Nanobody mutations against an S1 motif protein from Amycolatopsis

A phenylalanine in a loop is the landmark of this site on the S1 motif domain-containing protein from Amycolatopsis. It sits among a leucine, a proline, a helical isoleucine and strands carrying both nonpolar and charged side chains. The binder is a 116-residue nanobody (VHH). Every structure and binding outcome here is a computer prediction, and none is measured.

Target sequence: MTNDAEWAAAKERFPIGSAVAAVVEQHLPFGMVVTLPGGLPALIDAISYRPGGEDVFDHSKWPATGESIEAVVADHRDRNRQIQLRVGPPVWEKTGSVRA

Starting binder: QVQLVESGGGLVRTGGSLRLSCAASGSTDDYSLFKWYRQAPGLQREWIATITPFGGVAYASSVEGRFTGSRENEETVYLYLNNLEPEDTAVYYCEVTLGWSGESYWGQGTQVTVSS

Modelled complex:
Amino acid sequence: MTNDAEWAAAKERFPIGSAVAAVVEQHLPFGMVVTLPGGLPALIDAISYRPGGEDVFDHSKWPATGESIEAVVADHRDRNRQIQLRVGPPVWEKTGSVRA
Amino acid sequence: QVQLVESGGGLVRTGGSLRLSCAASGSTDDYSLFKWYRQAPGLQREWIATITPFGGVAYASSVEGRFTGSRENEETVYLYLNNLEPEDTAVYYCEVTLGWSGESYWGQGTQVTVSS
Repeated sequence: MTNDAEWAAAKERFPIGSAVAAVVEQHLPFGMVVTLPGGLPALIDAISYRPGGEDVFDHSKWPATGESIEAVVADHRDRNRQIQLRVGPPVWEKTGSVRA
Repeated sequence: QVQLVESGGGLVRTGGSLRLSCAASGSTDDYSLFKWYRQAPGLQREWIATITPFGGVAYASSVEGRFTGSRENEETVYLYLNNLEPEDTAVYYCEVTLGWSGESYWGQGTQVTVSS
């Protein structure tokens, strides 16, 4: 994302709570980089891949690069113009509240 | 090369609270992943929390609601231990995994002892 108009359009195309198909591009210690429809990059962070709602995160169980998975748009991070996704339940936050 | 130092452990009574700190030095990686573990004598090490560079914190169900993880910056995380019970007695360890290289580092641990 290189300008505000492109970022606004991305947020409109991928609203928080929407289901999306994503292709896994890369495994990193902090999460998976994926590609959304139309080529936009997004992130599933290390604690947001929980297809069975599990407590323990085993990144050896992450889908392979090139695999298509179904995810939910969890957040639009305006500071770095990043779309974040989750698979399974929302992550915890500091006070035990859940974010989308 | 990264060095981790845990601190803040000690002796507290049941129902008490502690704040543990984990400070990394020598790291400049802004995508580092921090995890907290604990190990009681004779038991396997238990994962208790993961703190991501993106503001997310996940907890083991055994501590959820009583422990709170937070991240001050790229090098420092905290674990707030509340409503402590004798079964929380353990050495608490911090692990950092550098976001780009994938290298992991462990601290020496800090002892938490909860008396009845």

Numbering runs sequentially along each chain, with no antibody scheme. All mutations are in the binder, and each mutant is built on and compared with the running best, initially the starting binder.

Thr52His/Gly99Asn changes a CDR2 threonine resting on target Ile47 and a CDR3 glycine grazing target Leu28, Pro29 and Phe30. It leaves the nanobody a much weaker predicted binder, with no reliable placement on the target. Both replacements add bulk, so crowding at either position is plausible.

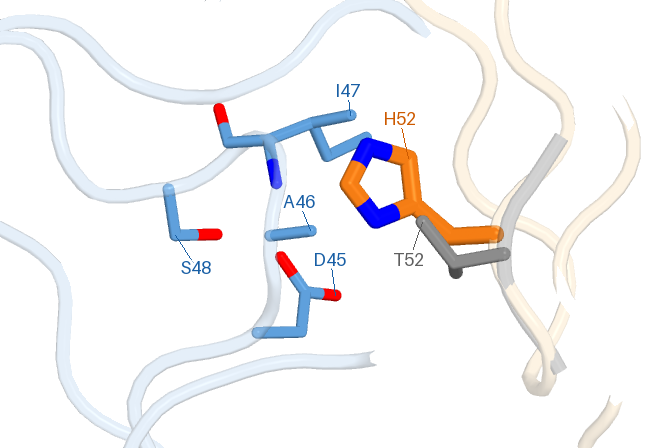
Thr52His is overlaid on the earlier pose near target Asp45, Ala46 and Ile47, with the old side chain gray, the new one orange and target residues blue. In every panel, a dashed line is a polar contact in that particular model; the description keeps to bonds found in a majority of the models.

Thr50Ala/Phe54Tyr alters two CDR2 residues. Thr50 lies against target Ile47, while Phe54 nestles among target Phe30, Leu43 and Asp45 and hydrogen-bonds through its backbone to Arg77. Were the binder to take on this pair, the expected result would be a large loss of binding. No dependable pose emerges. Alanine may cover Ile47 too thinly, or the tyrosine hydroxyl may not fit.

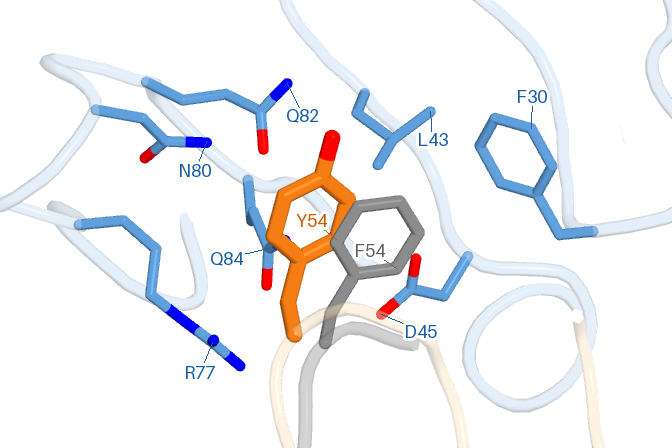
Phe54Tyr is shown with target Phe30, Leu43, Asp45 and Arg77.

Phe54Leu/Leu98Ile replaces the same ring, along with a CDR3 leucine that brushes target Pro29. The mutant behaves as a severely compromised binder in the model, its position uncertain. Leucine stays hydrophobic but lacks a flat aromatic face, which may matter beside target Phe30.

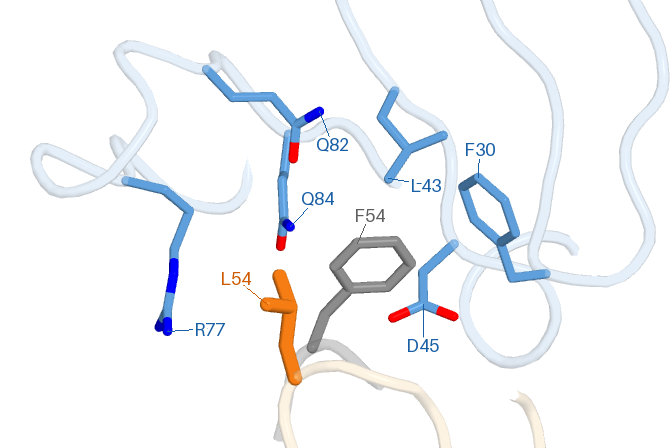
Phe54Leu is shown with target Phe30, Leu43 and Asp45.

Tyr31Phe/Val57Tyr involves a CDR1 tyrosine lying on target Phe30 and a CDR2 valine just reaching target Ile47 and Trp92. It leaves predicted binding far weaker and the pose unresolved. The first mutation removes only a hydroxyl and the second adds a whole ring, but their effects cannot be separated.

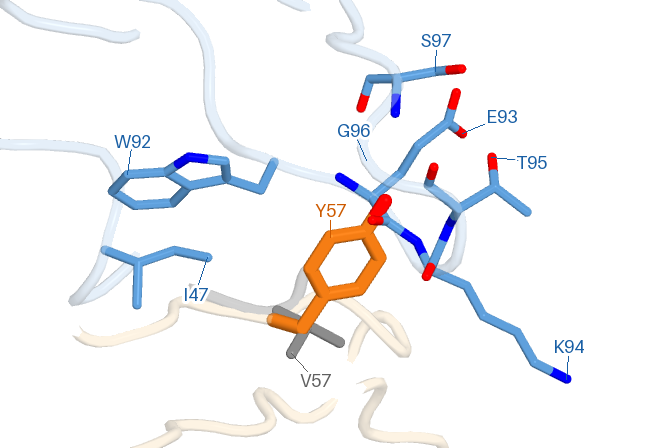
Val57Tyr is overlaid on the earlier pose near target Ile47 and Trp92.

Tyr31Asn/Phe54Pro removes two of the rings that meet target Phe30. With these mutations, the predicted result would be a steep loss of binding. No convincing complex forms, perhaps because much nonpolar surface disappears and proline constrains the CDR2 backbone.

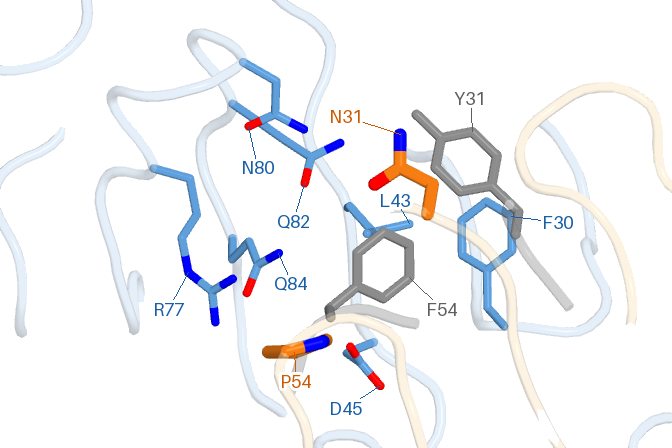
Phe54Pro and Tyr31Asn are shown with target Phe30, Leu43, Asp45 and Arg77.

Asp30Gly/Trp100Phe changes a CDR1 aspartate with no consistent target contact and the CDR3 tryptophan covering target Leu28 and Phe30. The mutant is modelled as a badly compromised binder without a settled pose. The smaller ring may cover that patch less well, though glycine could also loosen CDR1.

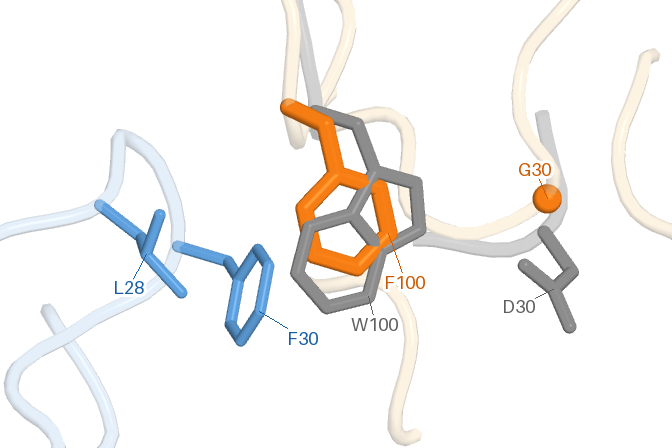
Trp100Phe and Asp30Gly are shown with target Leu28 and Phe30.

Thr52Leu/Trp100Ile changes that tryptophan again, together with the threonine on target Ile47. It leaves a far weaker predicted binder that cannot be placed with confidence. Both new residues are hydrophobic, which suggests that this surface asks for particular shapes as well as nonpolar chemistry.

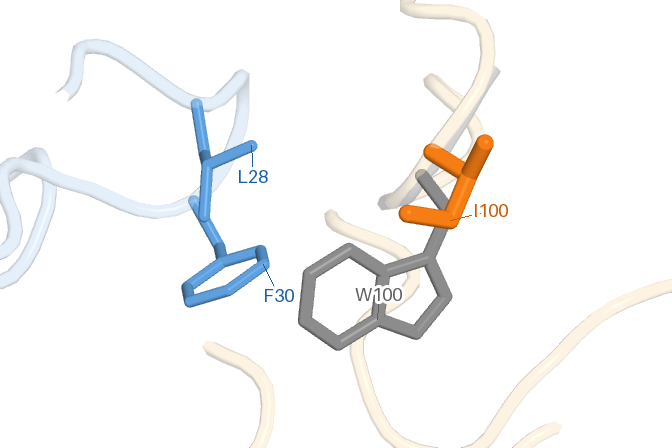
Trp100Ile is overlaid on the earlier pose beside target Leu28 and Phe30.

Tyr31Phe/Leu98Asp revisits the tyrosine on target Phe30 and the leucine at the edge of target Pro29. Adopting it would bring a large computed loss of binding, again with no trustworthy pose. A carboxylate may suit this nonpolar area poorly, but Tyr31Phe has now appeared in two losses and could contribute.

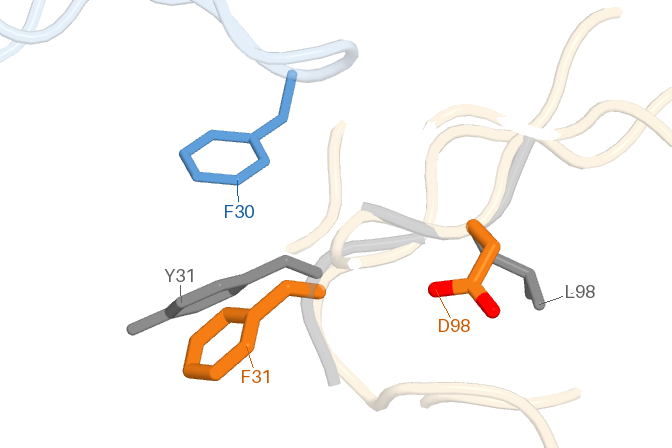
Tyr31Phe and Leu98Asp are overlaid on the earlier pose with target Phe30.

Leu33Arg/Phe54Gly replaces a CDR1 leucine touching target Ala46 and the ring among target Phe30, Leu43 and Asp45. The mutant behaves as a heavily compromised binder in the prediction, with no clear docking position. Glycine would vacate the ring's space, and arginine brings a long charged chain to a nonpolar contact.

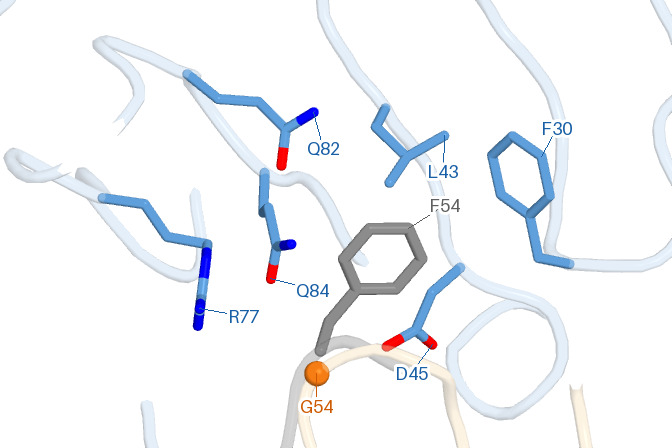
Phe54Gly is overlaid on the earlier pose among target Phe30, Leu43 and Asp45.

Ala58Val/Leu98His changes a CDR2 alanine set against target Ile47, Phe57 and Trp92, plus the leucine near target Pro29. It leaves predicted binding much weaker and the complex ill defined. Alanine may already fill the available room, although all three mutants altering Leu98 have fared badly too.

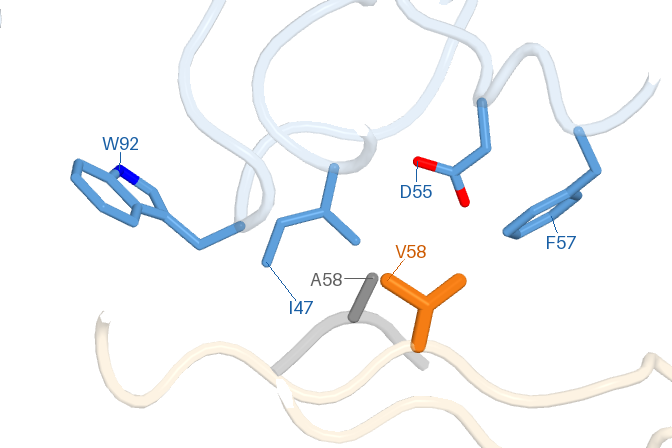
Ala58Val is shown with target Ile47, Phe57 and Trp92.

Thr50Val/Thr52Ser changes both threonines on target Ile47. Were the binder to take on these mutations, the result would be a predicted improvement in binding, and the mutant becomes the running best. Both residues still contact Ile47, and Ser52 adds a hydrogen bond to target Asp45. Binder Leu33 gains target Phe30 and binder Phe54 gains target Gln84, while binder Pro53, Ala58 and Thr97 lose their packing on target Phe30, Ile47 and Pro29, respectively. Shedding a methyl may let the hydroxyl at 52 reach the carboxylate, though valine could share the credit.

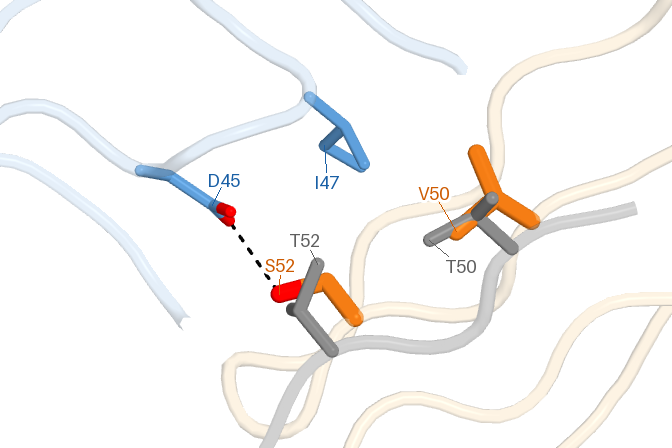
Thr52Ser and Thr50Val are shown with target Asp45 and Ile47.

Tyr31Arg/Ser52Gly replaces the tyrosine on target Phe30 and the serine that meets target Asp45 and Ile47. The mutant is computed to be a greatly compromised binder, lacking a firm pose. Glycine cannot make the side-chain hydrogen bond, a likely cost, while the part played by arginine is unknown.

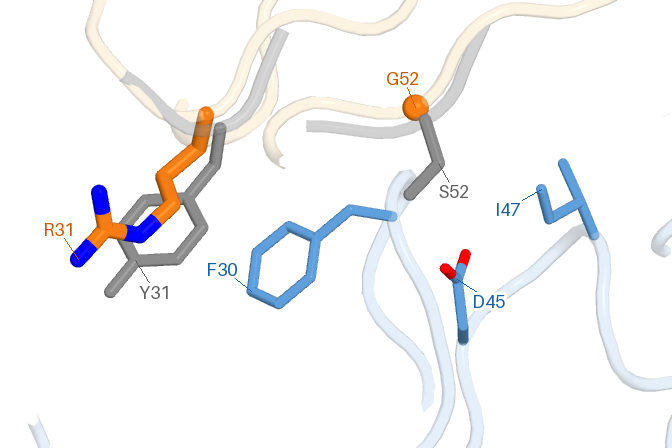
Tyr31Arg and Ser52Gly are overlaid on the earlier pose with target Phe30, Asp45 and Ile47.

Leu33Ile/Gly55His changes the leucine now on target Phe30 and a CDR2 glycine skimming target Trp92 and Glu93. It leaves a roughly equally good predicted binder, and is not carried forward. Ile33 touches target Pro29 as well as Phe30, and His55 only brushes target Trp92, Glu93 and Lys94. The isoleucine keeps the nonpolar contact, and position 55 appears to have spare room.

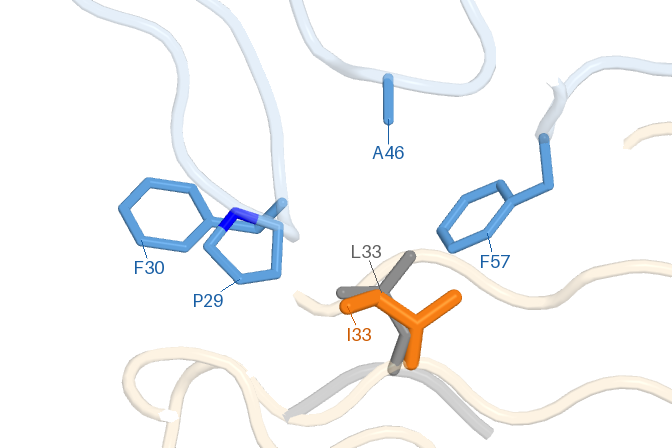
Leu33Ile is shown with target Pro29, Phe30, Ala46 and Phe57.

Ser52Glu/Val57Asn alters the serine bonded to target Asp45 and a valine whose backbone now hydrogen-bonds to that of target Trp92. The expected result would be a major loss of binding, and the model finds no secure pose. Glutamate is longer than serine and would probably repel Asp45; asparagine might also unsettle the backbone pairing.

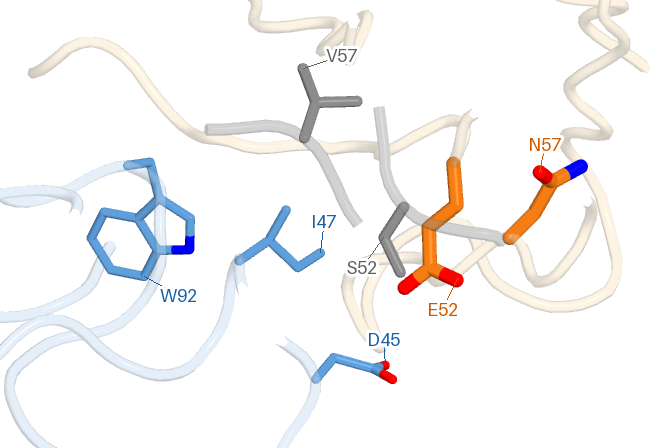
Ser52Glu and Val57Asn are shown with target Asp45, Ile47 and Trp92.

Lys35Ile/Gly99Ser changes a CDR1 lysine in slight contact with target Phe57 and the glycine skirting target Pro29 and Phe30. The mutant behaves as a severely compromised binder in the model, with its placement in doubt. Such light contacts do not explain the loss, though CDR3 may depend on glycine for its shape.

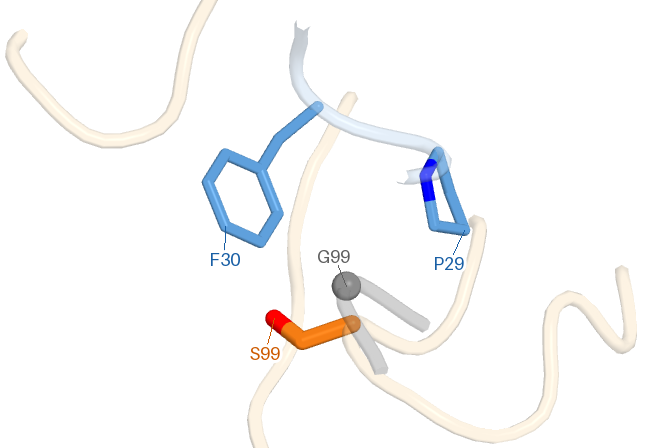
Gly99Ser is overlaid on the earlier pose beside target Pro29 and Phe30.

Tyr31Lys/Val50Thr replaces the tyrosine on target Phe30 and returns the valine on target Ile47 to threonine. It leaves a stronger predicted binder, the new running best, with Ser52 retained. Lys31 still packs against Phe30, presumably through its methylene chain, Thr50 keeps Ile47, and binder Ala58 regains Ile47. Neither a ring at 31 nor valine at 50 is therefore required, though which mutation supplies the gain is unresolved.

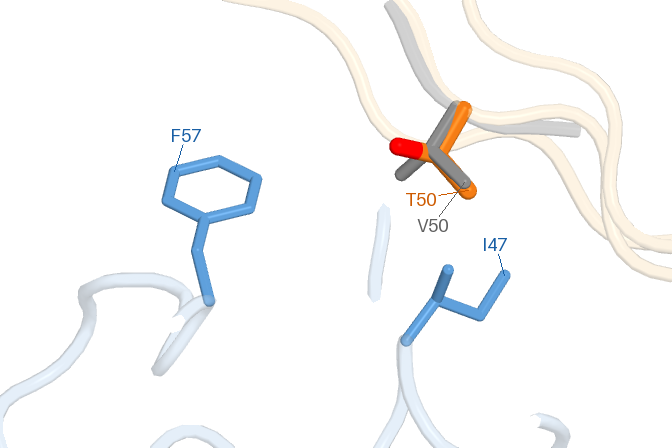
Val50Thr is shown with target Ile47 and Phe57.

Thr28Ile/Pro53Ala changes a CDR1 threonine with no lasting target contact and a CDR2 proline that, in the running best, again rests on target Phe30. Taking on the pair would bring a predicted improvement in binding, so it is carried forward. Ile28 also makes no regular contact and Ala53 only grazes Phe30, but binder Phe54 now packs against target Arg77. Removing the proline may let the neighboring ring settle better, although an indirect effect of Ile28 cannot be excluded.

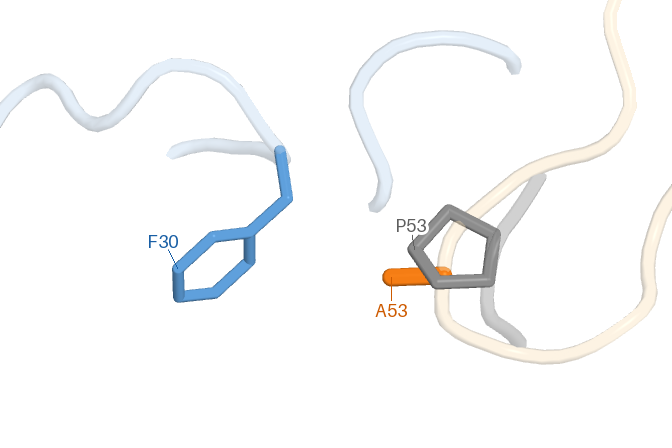
Pro53Ala is shown beside target Phe30.

This last mutant is the overall best. It differs from the start by Thr28Ile/Tyr31Lys/Thr52Ser/Pro53Ala and is predicted to bind far better, with a confidently modelled interface.

Final binder: QVQLVESGGGLVRTGGSLRLSCAASGSIDDKSLFKWYRQAPGLQREWIATISAFGGVAYASSVEGRFTGSRENEETVYLYLNNLEPEDTAVYYCEVTLGWSGESYWGQGTQVTVSS

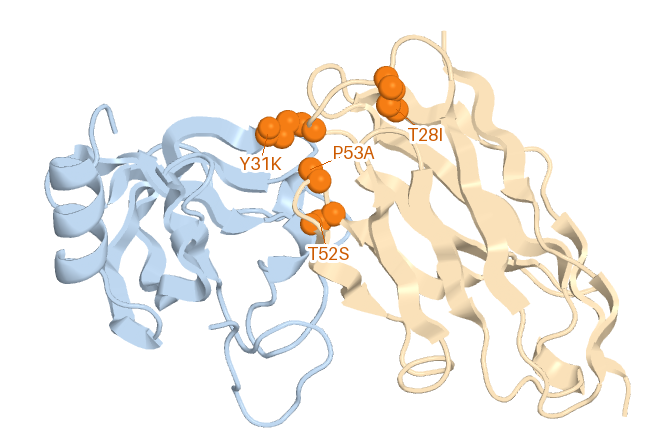
The whole final complex has the target in pale blue, the binder in pale orange and side chains that differ from the start as orange spheres.

The predictions favor a binder that surrounds target Phe30. Binder Phe54 meets it while also reaching target Leu43, Asp45, Arg77 and Gln84; binder Trp100 covers it and target Leu28; and binder Lys31 adds a long flexible chain. Around target Ile47 they favor small residues: threonine or valine at binder position 50, alanine at 58, and serine at 52, whose hydroxyl bonds to target Asp45. The framework completes the interface, with binder Trp47 on target Phe57 and binder Glu64 on target Trp92, though neither was varied.

The predictions disfavor replacing binder Phe54 or Trp100, even with another aromatic, and putting a bulky residue, an acid or glycine at 52. Mutants altering binder Val57, Ala58, Leu98 or Gly99 also fare poorly. Since every mutant pairs two mutations, these cautions are inferences, firmest at 52 and 54, where four different replacements each accompany a large predicted loss.